# Editing an antibody against ribosomal protein uS10

The starting design is an antibody Fv lying across the strands and adjoining loops of small ribosomal subunit protein uS10 from Campylobacter jejuni. Every structure here is computed, and every verdict on binding is a prediction drawn from the modelled interface, not a measurement.

Target sequence: MERIRLKLKAYDHRVLDRTVAAIVEAVKRTGADIRGPIPMPTKIKRYTVLKSPHINKDSREQFEIRIHARMLDIVAATPDTVDSLTKLDLAPEVSVEVRAMGK

Starting design: VH: QVQLVQSGAEVKKPGASVKVSCKASGYTFAESNLNWMRQAPGQGLEWMGWIDPGDGQTTYADKFQGRVTFTLDTSISTAYMELSRLRSDDTAVYYCARSLFGRRFSGGLAIWGQGTLVTVSS VL: DVVMTQSPLSLPVTLGQPASISCRSSQSLRLGGLGDKLHWYLQKPGQSPQLLIYEASNRFSGVPDRFSGSGSGTDFTLKISRVEAEDVGVYYCMQDLFLEDTFGQGTKLEIK

Predicted starting complex, target first:
């Protein structure tokens, strides 16, 4: 694999950025190169919930849920590069989609 | 409960377009790619592409490039697949499906819609 | 493009007997130590497909343990240790390593 694309998503941007940094560090130790990380648009979901069993205007709260994303490419990936990625203890809050960018 | 509910069956004439909806519930819409597949009568599954509801990024299978468009209405957690310049061999059941969301390098189409029959006849 | 080839395409089986379905990829589906990006689905008559096995060997939630997946790289196998009537349908392998996902042709499992 010459080029590997990672798309990472998480609700907590601090966890996401630490994970990206860990991936970048691990990849660089193997001599591979990184393109990115590229910040992706943040999606915000808003929910209105009742704070109390008594339904009134003053007990309402509005919550936001944000999903953060980053995309990065690993260029000139080696077997050692991929092996180093498998050894990372990725936080369970981070979802990673992996694609090979051709042969 | 995670669900994908698709729009109802459609009958179209050759040359027309069709737009199939896929409404997601029970999860955060932006978490996972939505994939589109079709299945002609008596045939196998065929992947058409995916859309990421988080950023609107799309990938279309080469066969459908130029004829298919994926869109979103994120306010109602709904994805759309529009196929234009319909031919009789576009008669098929069309499916949406979501990928797994998880902590590892994982995939697979874990949740599927019920399917939408599109019939193209003269 | 990646070609996924299933064998056999038709599989008549006696109830209670084992069944085995092969899937071959024209390109390796292994991404180093991350496993194989190969998944198995069952489409029962009149239903949507359902995920059985993800990443070659992991049973999806709720899938009976008589289903198992094995193989790596280009050659993969789905096994059913004892076929039951509810296992009738069409089985598909699918890869999602490359930019375009591709399905095998399907294997129709029938009871003799």
């Amino acid at each position: 694999m010459e080029r590997i694309r990672l798309k990472l998503k998480a609700y907590d941007h601090r966890v996401l950025d630490r994970t990206v940094a860990a991936i970048v560090e691990a990849v660089k130790r193997t001599g591979a190169d990184i393109r990115g990380p590229i910040p992706m648009p943040t999606k915000i979901k808003r929910y209105t919930v009742l704070k109390s069993p008594h339904i009134n205007k003053d007990s309402r709260e509005q919550f936001e849920i944000r999903i953060h994303a980053r995309m990065l490419d690993i260029v000139a990936a080696t077997p050692d590069t991929v092996d180093s990625l498998t050894k990372l203890d990725l936080a369970p809050e981070v979802s990673v989609e992996v694609r090979a960018m051709g042969k | 409960q995670v669900q994908l509910v698709q729009s109802g069956a459609e009958v179209k004439k050759p040359g027309a377009s069709v737009k199939v909806s896929c409404k997601a519930s029970g999860y955060t819409f932006a978490e996972s790619n939505l994939n589109w597949m079709r299945q002609a009568p008596g045939q196998g599954l065929e992947w058409m592409g995916w859309i990421d509801p988080g950023d609107g990024q799309t990938t279309y299978a080469d066969k459908f490039q130029g004829r298919v468009t994926f869109t979103l209405d994120t306010s109602i957690s709904t994805a759309y697949m529009e196929l234009s310049r319909l031919r009789s061999d576009d008669t098929a059941v069309y499916y949406c499906a979501r990928s797994l969301f998880g902590r590892r390098f994982s995939g697979g189409l874990a949740i599927w819609g019920q399917g939408t029959l599109v019939t193209v006849s003269s | 493009d990646v070609v996924m080839t299933q064998s056999p395409l038709s599989l008549p089986v006696t109830l209670g007997q084992p069944a085995s379905i092969s899937c071959r990829s024209s390109q390796s589906l292994r991404l180093g130590g991350l496993g194989d990006k190969l998944h198995w689905y069952l489409q029962k008559p009149g239903q949507s497909p359902q995920l059985l096995i993800y990443e070659a060997s992991n049973r999806f939630s709720g899938v009976p343990d008589r289903f198992s997946g094995s193989g790596s790289g280009t050659d993969f196998t789905l096994k059913i240790s004892r076929v039951e009537a509810e296992d009738v349908g069409v089985y598909y392998c699918m890869q999602d390593l490359f930019l375009e996902d591709t399905f095998g042709q399907g294997t129709k499992l029938e009871i003799k």

Numbering is sequential along each chain. Heavy-chain Asp52 forms salt bridges with target Lys7 and Lys9, heavy-chain Glu31 hydrogen-bonds to target Tyr11, and heavy-chain Phe105 rests against target Leu90, Val96 and Val98. Light-chain loops reach target Ile4, Val82, Thr86 and the stretch from Val98 to Met101.

Each variant is made from and compared with the reference, the best design so far, beginning with this one.

## Variant 1

What does heavy-chain p.Phe105Met + light-chain p.Leu31Trp do?

Prediction: The modelled interaction probably gets weaker. Both original side chains touch the hydrophobic surface around target Val98. Flexible methionine or bulky tryptophan may fit it less well, but the variant cannot be placed reliably.

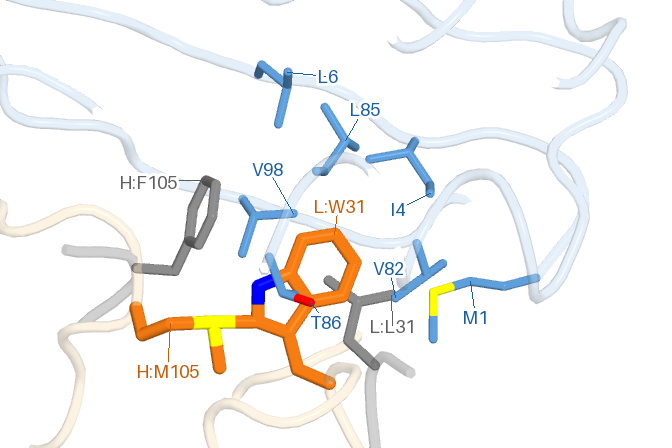
Light-chain p.Leu31Trp + heavy-chain p.Phe105Met, with old side chains gray, new ones orange, and target residues, including Ile4 and Val98, blue. Here and below, any dashes link polar atoms that lie close in one sampled model; the text follows the consensus of the predictions, so the two can differ.

## Variant 2

How does light-chain p.Leu31Tyr fare?

Prediction: It is predicted to impair binding. Leucine lies against target Ile4 and Val98, where a larger, more polar ring may fit poorly. The new pose is too uncertain to confirm this.

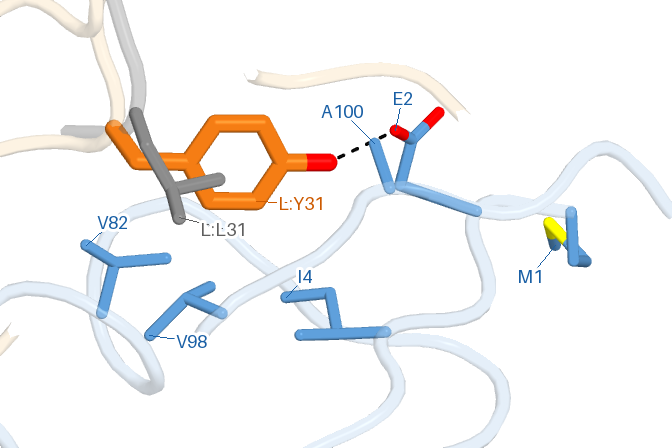
Light-chain p.Leu31Tyr with target Ile4, Val82 and Val98.

## Variant 3

What follows from heavy-chain p.Glu31Val?

Prediction: Predicted binding is probably reduced. Valine's backbone bonds to target Lys9, but its side chain cannot replace glutamate's hydrogen bond to target Tyr11. The salt bridge from heavy-chain Asp55 to target Lys7 also disappears, and new hydrogen bonds elsewhere seem not to compensate.

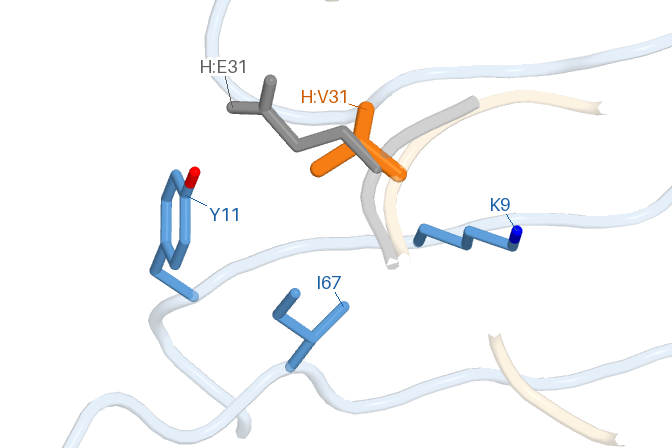
Heavy-chain p.Glu31Val with target Lys9, Tyr11 and Ile67.

## Variant 4

What happens with heavy-chain p.Asp55Phe + p.Ser106Val?

Prediction: The pair is predicted to improve binding and becomes the reference. Position 55, in CDR-H2, gives up its salt bridge to target Lys7, keeps target Met40 and Pro41, and adds packing against target Lys9 and Ala69. Valine grazes target Val96, whereas serine has no steady partner. Extra nonpolar contact may help, but neither edit can be credited alone.

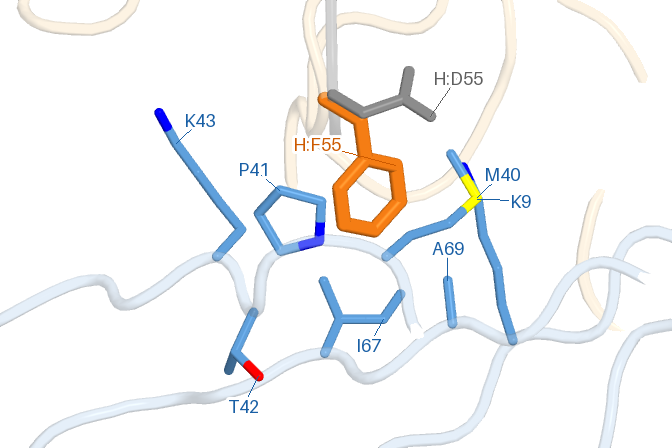
Heavy-chain p.Asp55Phe with target Lys9, Met40, Pro41 and Ala69.

## Variant 5

How does heavy-chain p.Arg104Ile + light-chain p.Leu99Val compare?

Prediction: The modelled interaction gets far weaker. Arginine, in CDR-H3, leans on target Leu90 and hydrogen-bonds to its backbone, while light-chain Leu99 touches target Met101. Isoleucine's side chain cannot make that bond, and valine has less reach than leucine. Either could matter, and no dependable pose emerges.

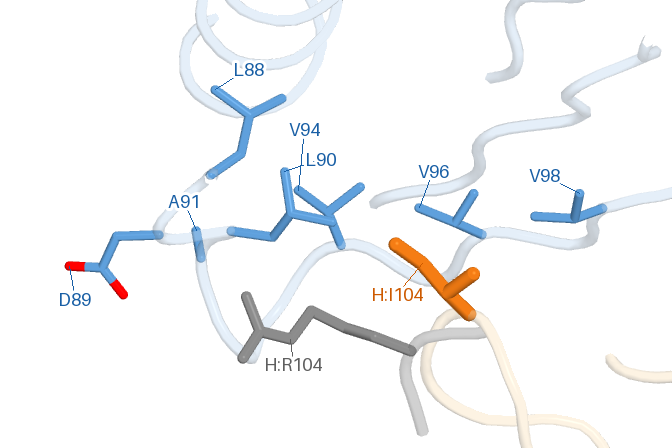
Heavy-chain p.Arg104Ile with target Leu90, Ala91 and Val94.

## Variant 6

What does heavy-chain p.Phe55Thr do?

Prediction: Predicted binding is essentially unchanged, and phenylalanine stays. Threonine keeps contact with target Met40 but loses target Lys9, Pro41 and Ala69, suggesting that the ring's broader packing is dispensable.

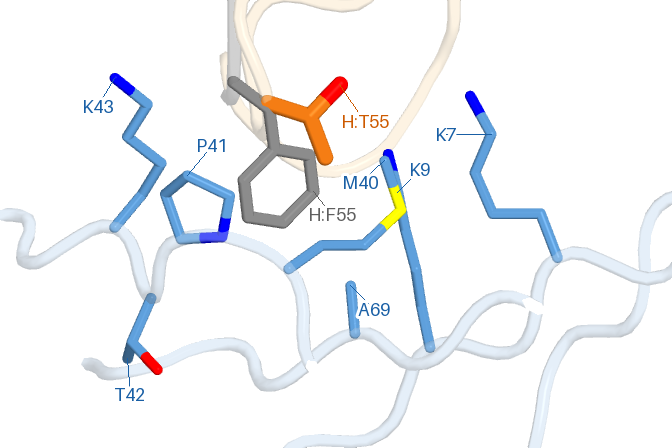
Heavy-chain p.Phe55Thr with target Lys9, Met40, Pro41 and Ala69.

## Variant 7

What is the effect of heavy-chain p.Gln57Glu?

Prediction: The modelled interaction stays about the same, so glutamine remains. A hydrogen bond to target Lys7 becomes salt bridges with target Arg5 and Lys7. Any benefit may be offset as heavy-chain Asp52 comes near the like-charged target Glu97 and light-chain Leu34 leaves target Val82.

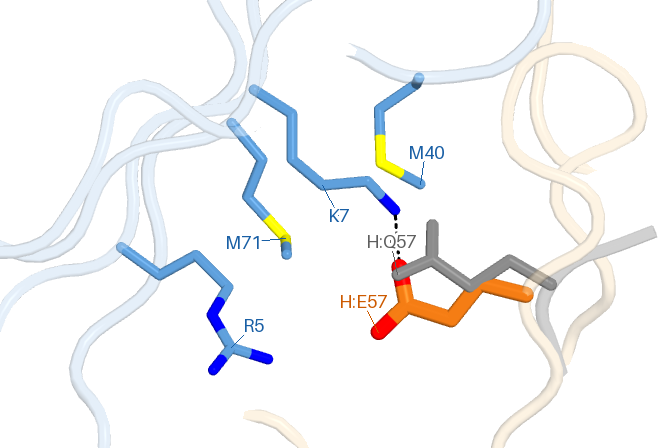
Heavy-chain p.Gln57Glu with target Arg5 and Lys7.

## Variant 8

How does heavy-chain p.Phe55Leu + light-chain p.Leu34Tyr fare?

Prediction: The pair is predicted to diminish binding. Heavy-chain Leu55 keeps phenylalanine's partners except target Pro41. Light-chain Tyr34 trades target Val82 for packing and a backbone hydrogen bond at target Leu85, while heavy-chain Phe105 loses target Leu90. Since position 55 tolerates threonine, tyrosine is the likelier cause, though it is not tested alone.

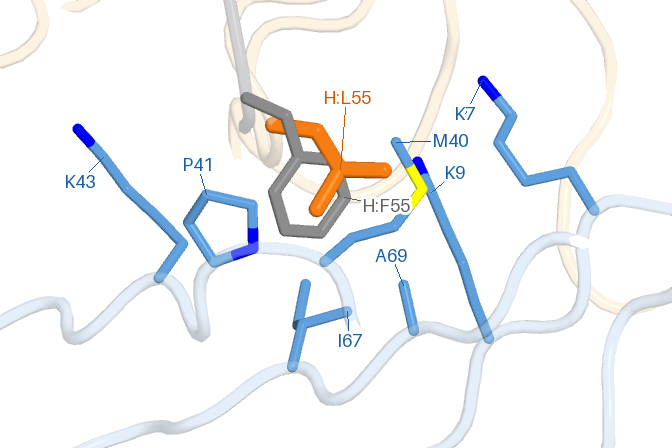
Heavy-chain p.Phe55Leu with target Lys9, Met40, Pro41 and Ala69.

## Variant 9

What follows from heavy-chain p.Leu34Ile?

Prediction: Predicted binding is about the same, and the edit is not kept. Neither side chain steadily touches the target, and the packing shifts elsewhere appear to matter little.

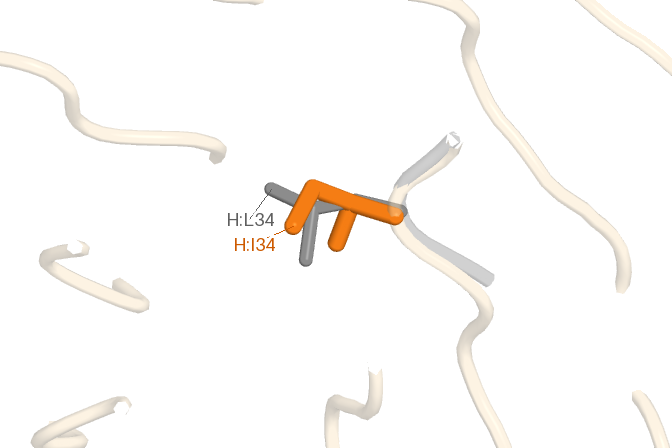
Heavy-chain p.Leu34Ile, with no target residue near enough to draw.

## Variant 10

What happens with heavy-chain p.Gly102Leu?

Prediction: The modelled interaction gets weaker. Glycine brushes target Pro92 and Ser95, whereas leucine finds no lasting contact. Heavy-chain Ala30 and Glu31 also lose their hydrogen bonds to target Lys9 and Tyr11, respectively. Glycine's small size or flexibility may help the loops seat.

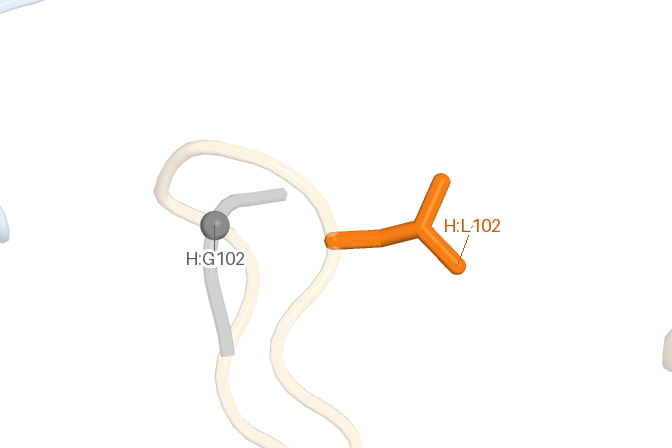
Heavy-chain p.Gly102Leu, with the old binder overlaid on the new pose and no target residue within drawing range.

## Variant 11

How does heavy-chain p.Phe55Thr + p.Arg104Gly compare?

Prediction: Predicted binding is greatly reduced, and the pose is uncertain. Threonine alone makes little difference, which points to glycine. It removes the side chain that engages target Leu90 and may loosen CDR-H3.

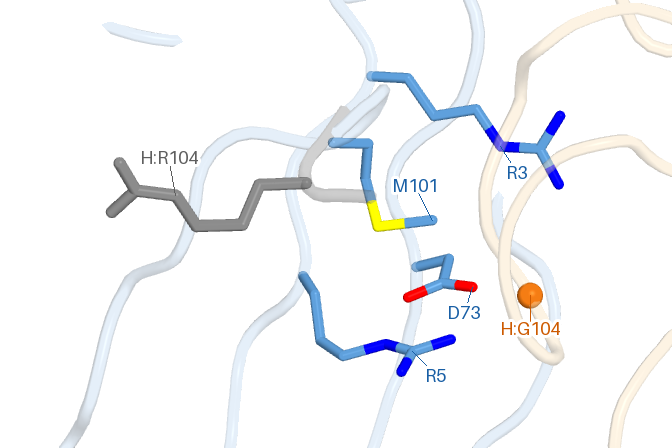
Heavy-chain p.Arg104Gly, with the old binder overlaid on the new pose, beside target Arg3, Arg5, Asp73 and Met101.

## Variant 12

What does heavy-chain p.Glu31Arg do?

Prediction: This charge reversal is predicted to impair binding. No reliable pose shows why, but arginine may forfeit glutamate's hydrogen bond to target Tyr11 and bring positive charge near target Lys9.

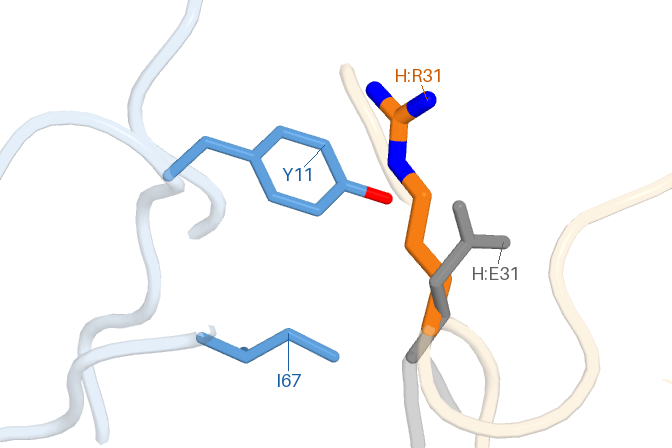
Heavy-chain p.Glu31Arg with target Tyr11 and Ile67.

## Variant 13

What is the effect of heavy-chain p.Arg104Asn?

Prediction: The modelled interaction gets slightly stronger, making this the reference. Asparagine still touches target Leu90 but hydrogen-bonds to the target backbone at Val94 instead of Leu90. Set beside the isoleucine and glycine variants, this suggests that a side chain able to bond to backbone matters more than positive charge.

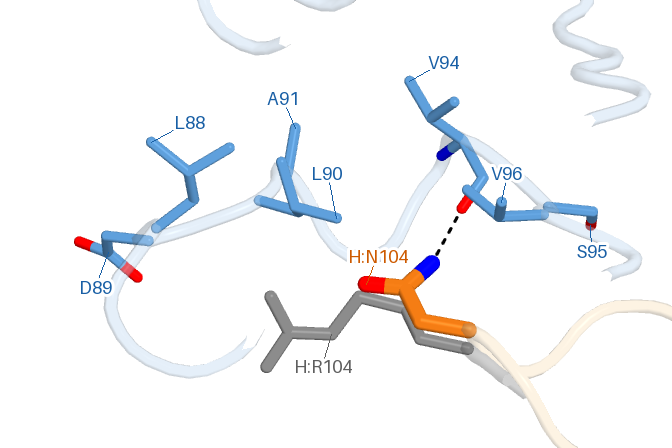
Heavy-chain p.Arg104Asn with target Leu90, Ala91 and Val94.

## Variant 14

How does heavy-chain p.Ala30Leu fare?

Prediction: It is predicted to boost binding and joins the reference. Alanine's backbone hydrogen bond to target Lys9 gives way to leucine nestling against target Lys43, Lys45 and Ile67. Lysine's long hydrocarbon stem can join isoleucine in forming a nonpolar surface, which plausibly suits the larger side chain.

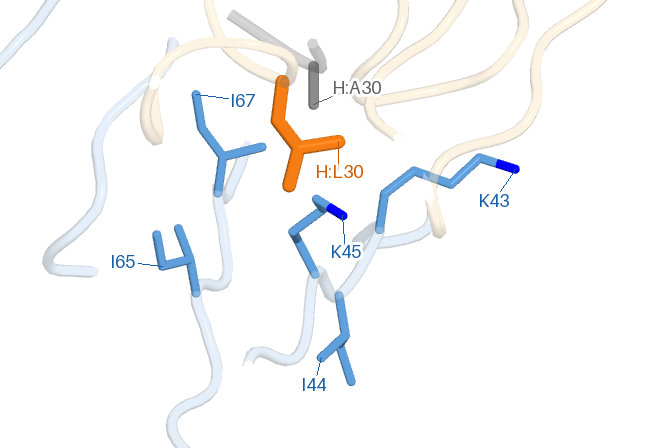
Heavy-chain p.Ala30Leu with target Lys43, Lys45 and Ile67.

## Variant 15

What follows from heavy-chain p.Gly54Ala?

Prediction: Predicted binding is reduced. Glycine skims target Pro41, Lys43 and Ile67. Alanine instead meets target Lys9, which loses contact with heavy-chain Phe55 and Phe101. Even a methyl group may crowd this spot, despite hydrogen bonds gained elsewhere.

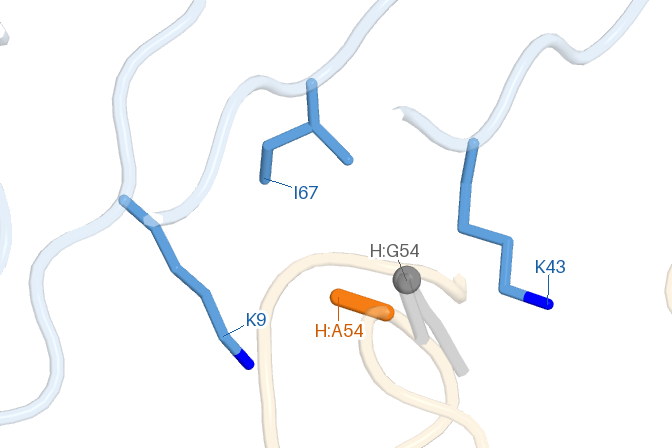
Heavy-chain p.Gly54Ala with target Lys9, Lys43 and Ile67.

## Variant 16

What happens with heavy-chain p.Glu31Arg + light-chain p.Gly33Ser?

Prediction: The pair is predicted to diminish binding sharply. In the reference, glutamate engages target Lys9 and Tyr11, and glycine lightly touches target Val82, Asp83 and Thr86. Arginine is unfavorable alone in an earlier reference, and serine may add crowding, but the variant's contacts remain unresolved.

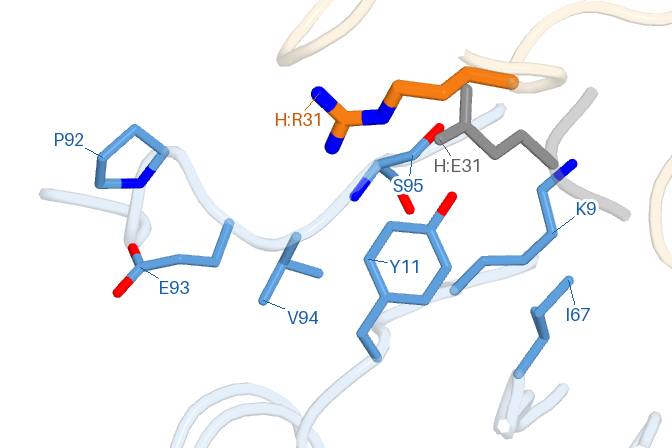
Heavy-chain p.Glu31Arg with target Lys9, Tyr11 and Ile67.

## What this target wants

The best design is variant 14, carrying heavy-chain p.Ala30Leu + p.Asp55Phe + p.Arg104Asn + p.Ser106Val. Its predicted binding is greatly improved over the start, and its interface is modelled with moderate confidence.

Final design: VH: QVQLVQSGAEVKKPGASVKVSCKASGYTFLESNLNWMRQAPGQGLEWMGWIDPGFGQTTYADKFQGRVTFTLDTSISTAYMELSRLRSDDTAVYYCARSLFGRNFVGGLAIWGQGTLVTVSS VL: DVVMTQSPLSLPVTLGQPASISCRSSQSLRLGGLGDKLHWYLQKPGQSPQLLIYEASNRFSGVPDRFSGSGSGTDFTLKISRVEAEDVGVYYCMQDLFLEDTFGQGTKLEIK

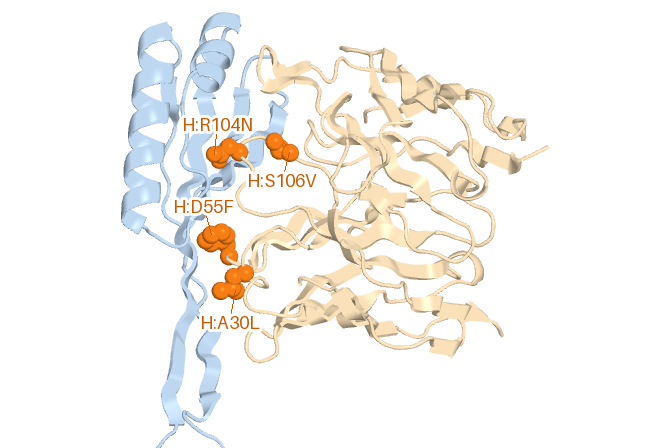
The whole final complex, with the target pale blue, the binder pale orange, and side chains that differ from the start as orange spheres.

On the heavy chain, the predictions favor leucine at 30 against target Lys43, Lys45 and Ile67, glutamate at 31 facing target Tyr11, and a hydrogen-bond donor such as asparagine at 104 beside the target's Leu90–Val94 loop. Heavy-chain Phe55 and Val106 are favored as a pair, although threonine serves about as well at 55.

Heavy-chain Phe105 and light-chain Leu31 cover the hydrophobic surface around target Val98, and light-chain Leu34 covers target Val82, Leu85 and Thr86. Salt bridges persist from heavy-chain Asp52 to target Lys7 and Lys9, and from light-chain Asp101 to target Arg99, though no edit tests them.

The predictions argue against enlarging heavy-chain Gly54 or Gly102, placing arginine or probably valine at heavy-chain 31, and putting tyrosine at light-chain 31. With evidence only from paired edits, they also discourage isoleucine or glycine at heavy-chain 104 and tyrosine at light-chain 34.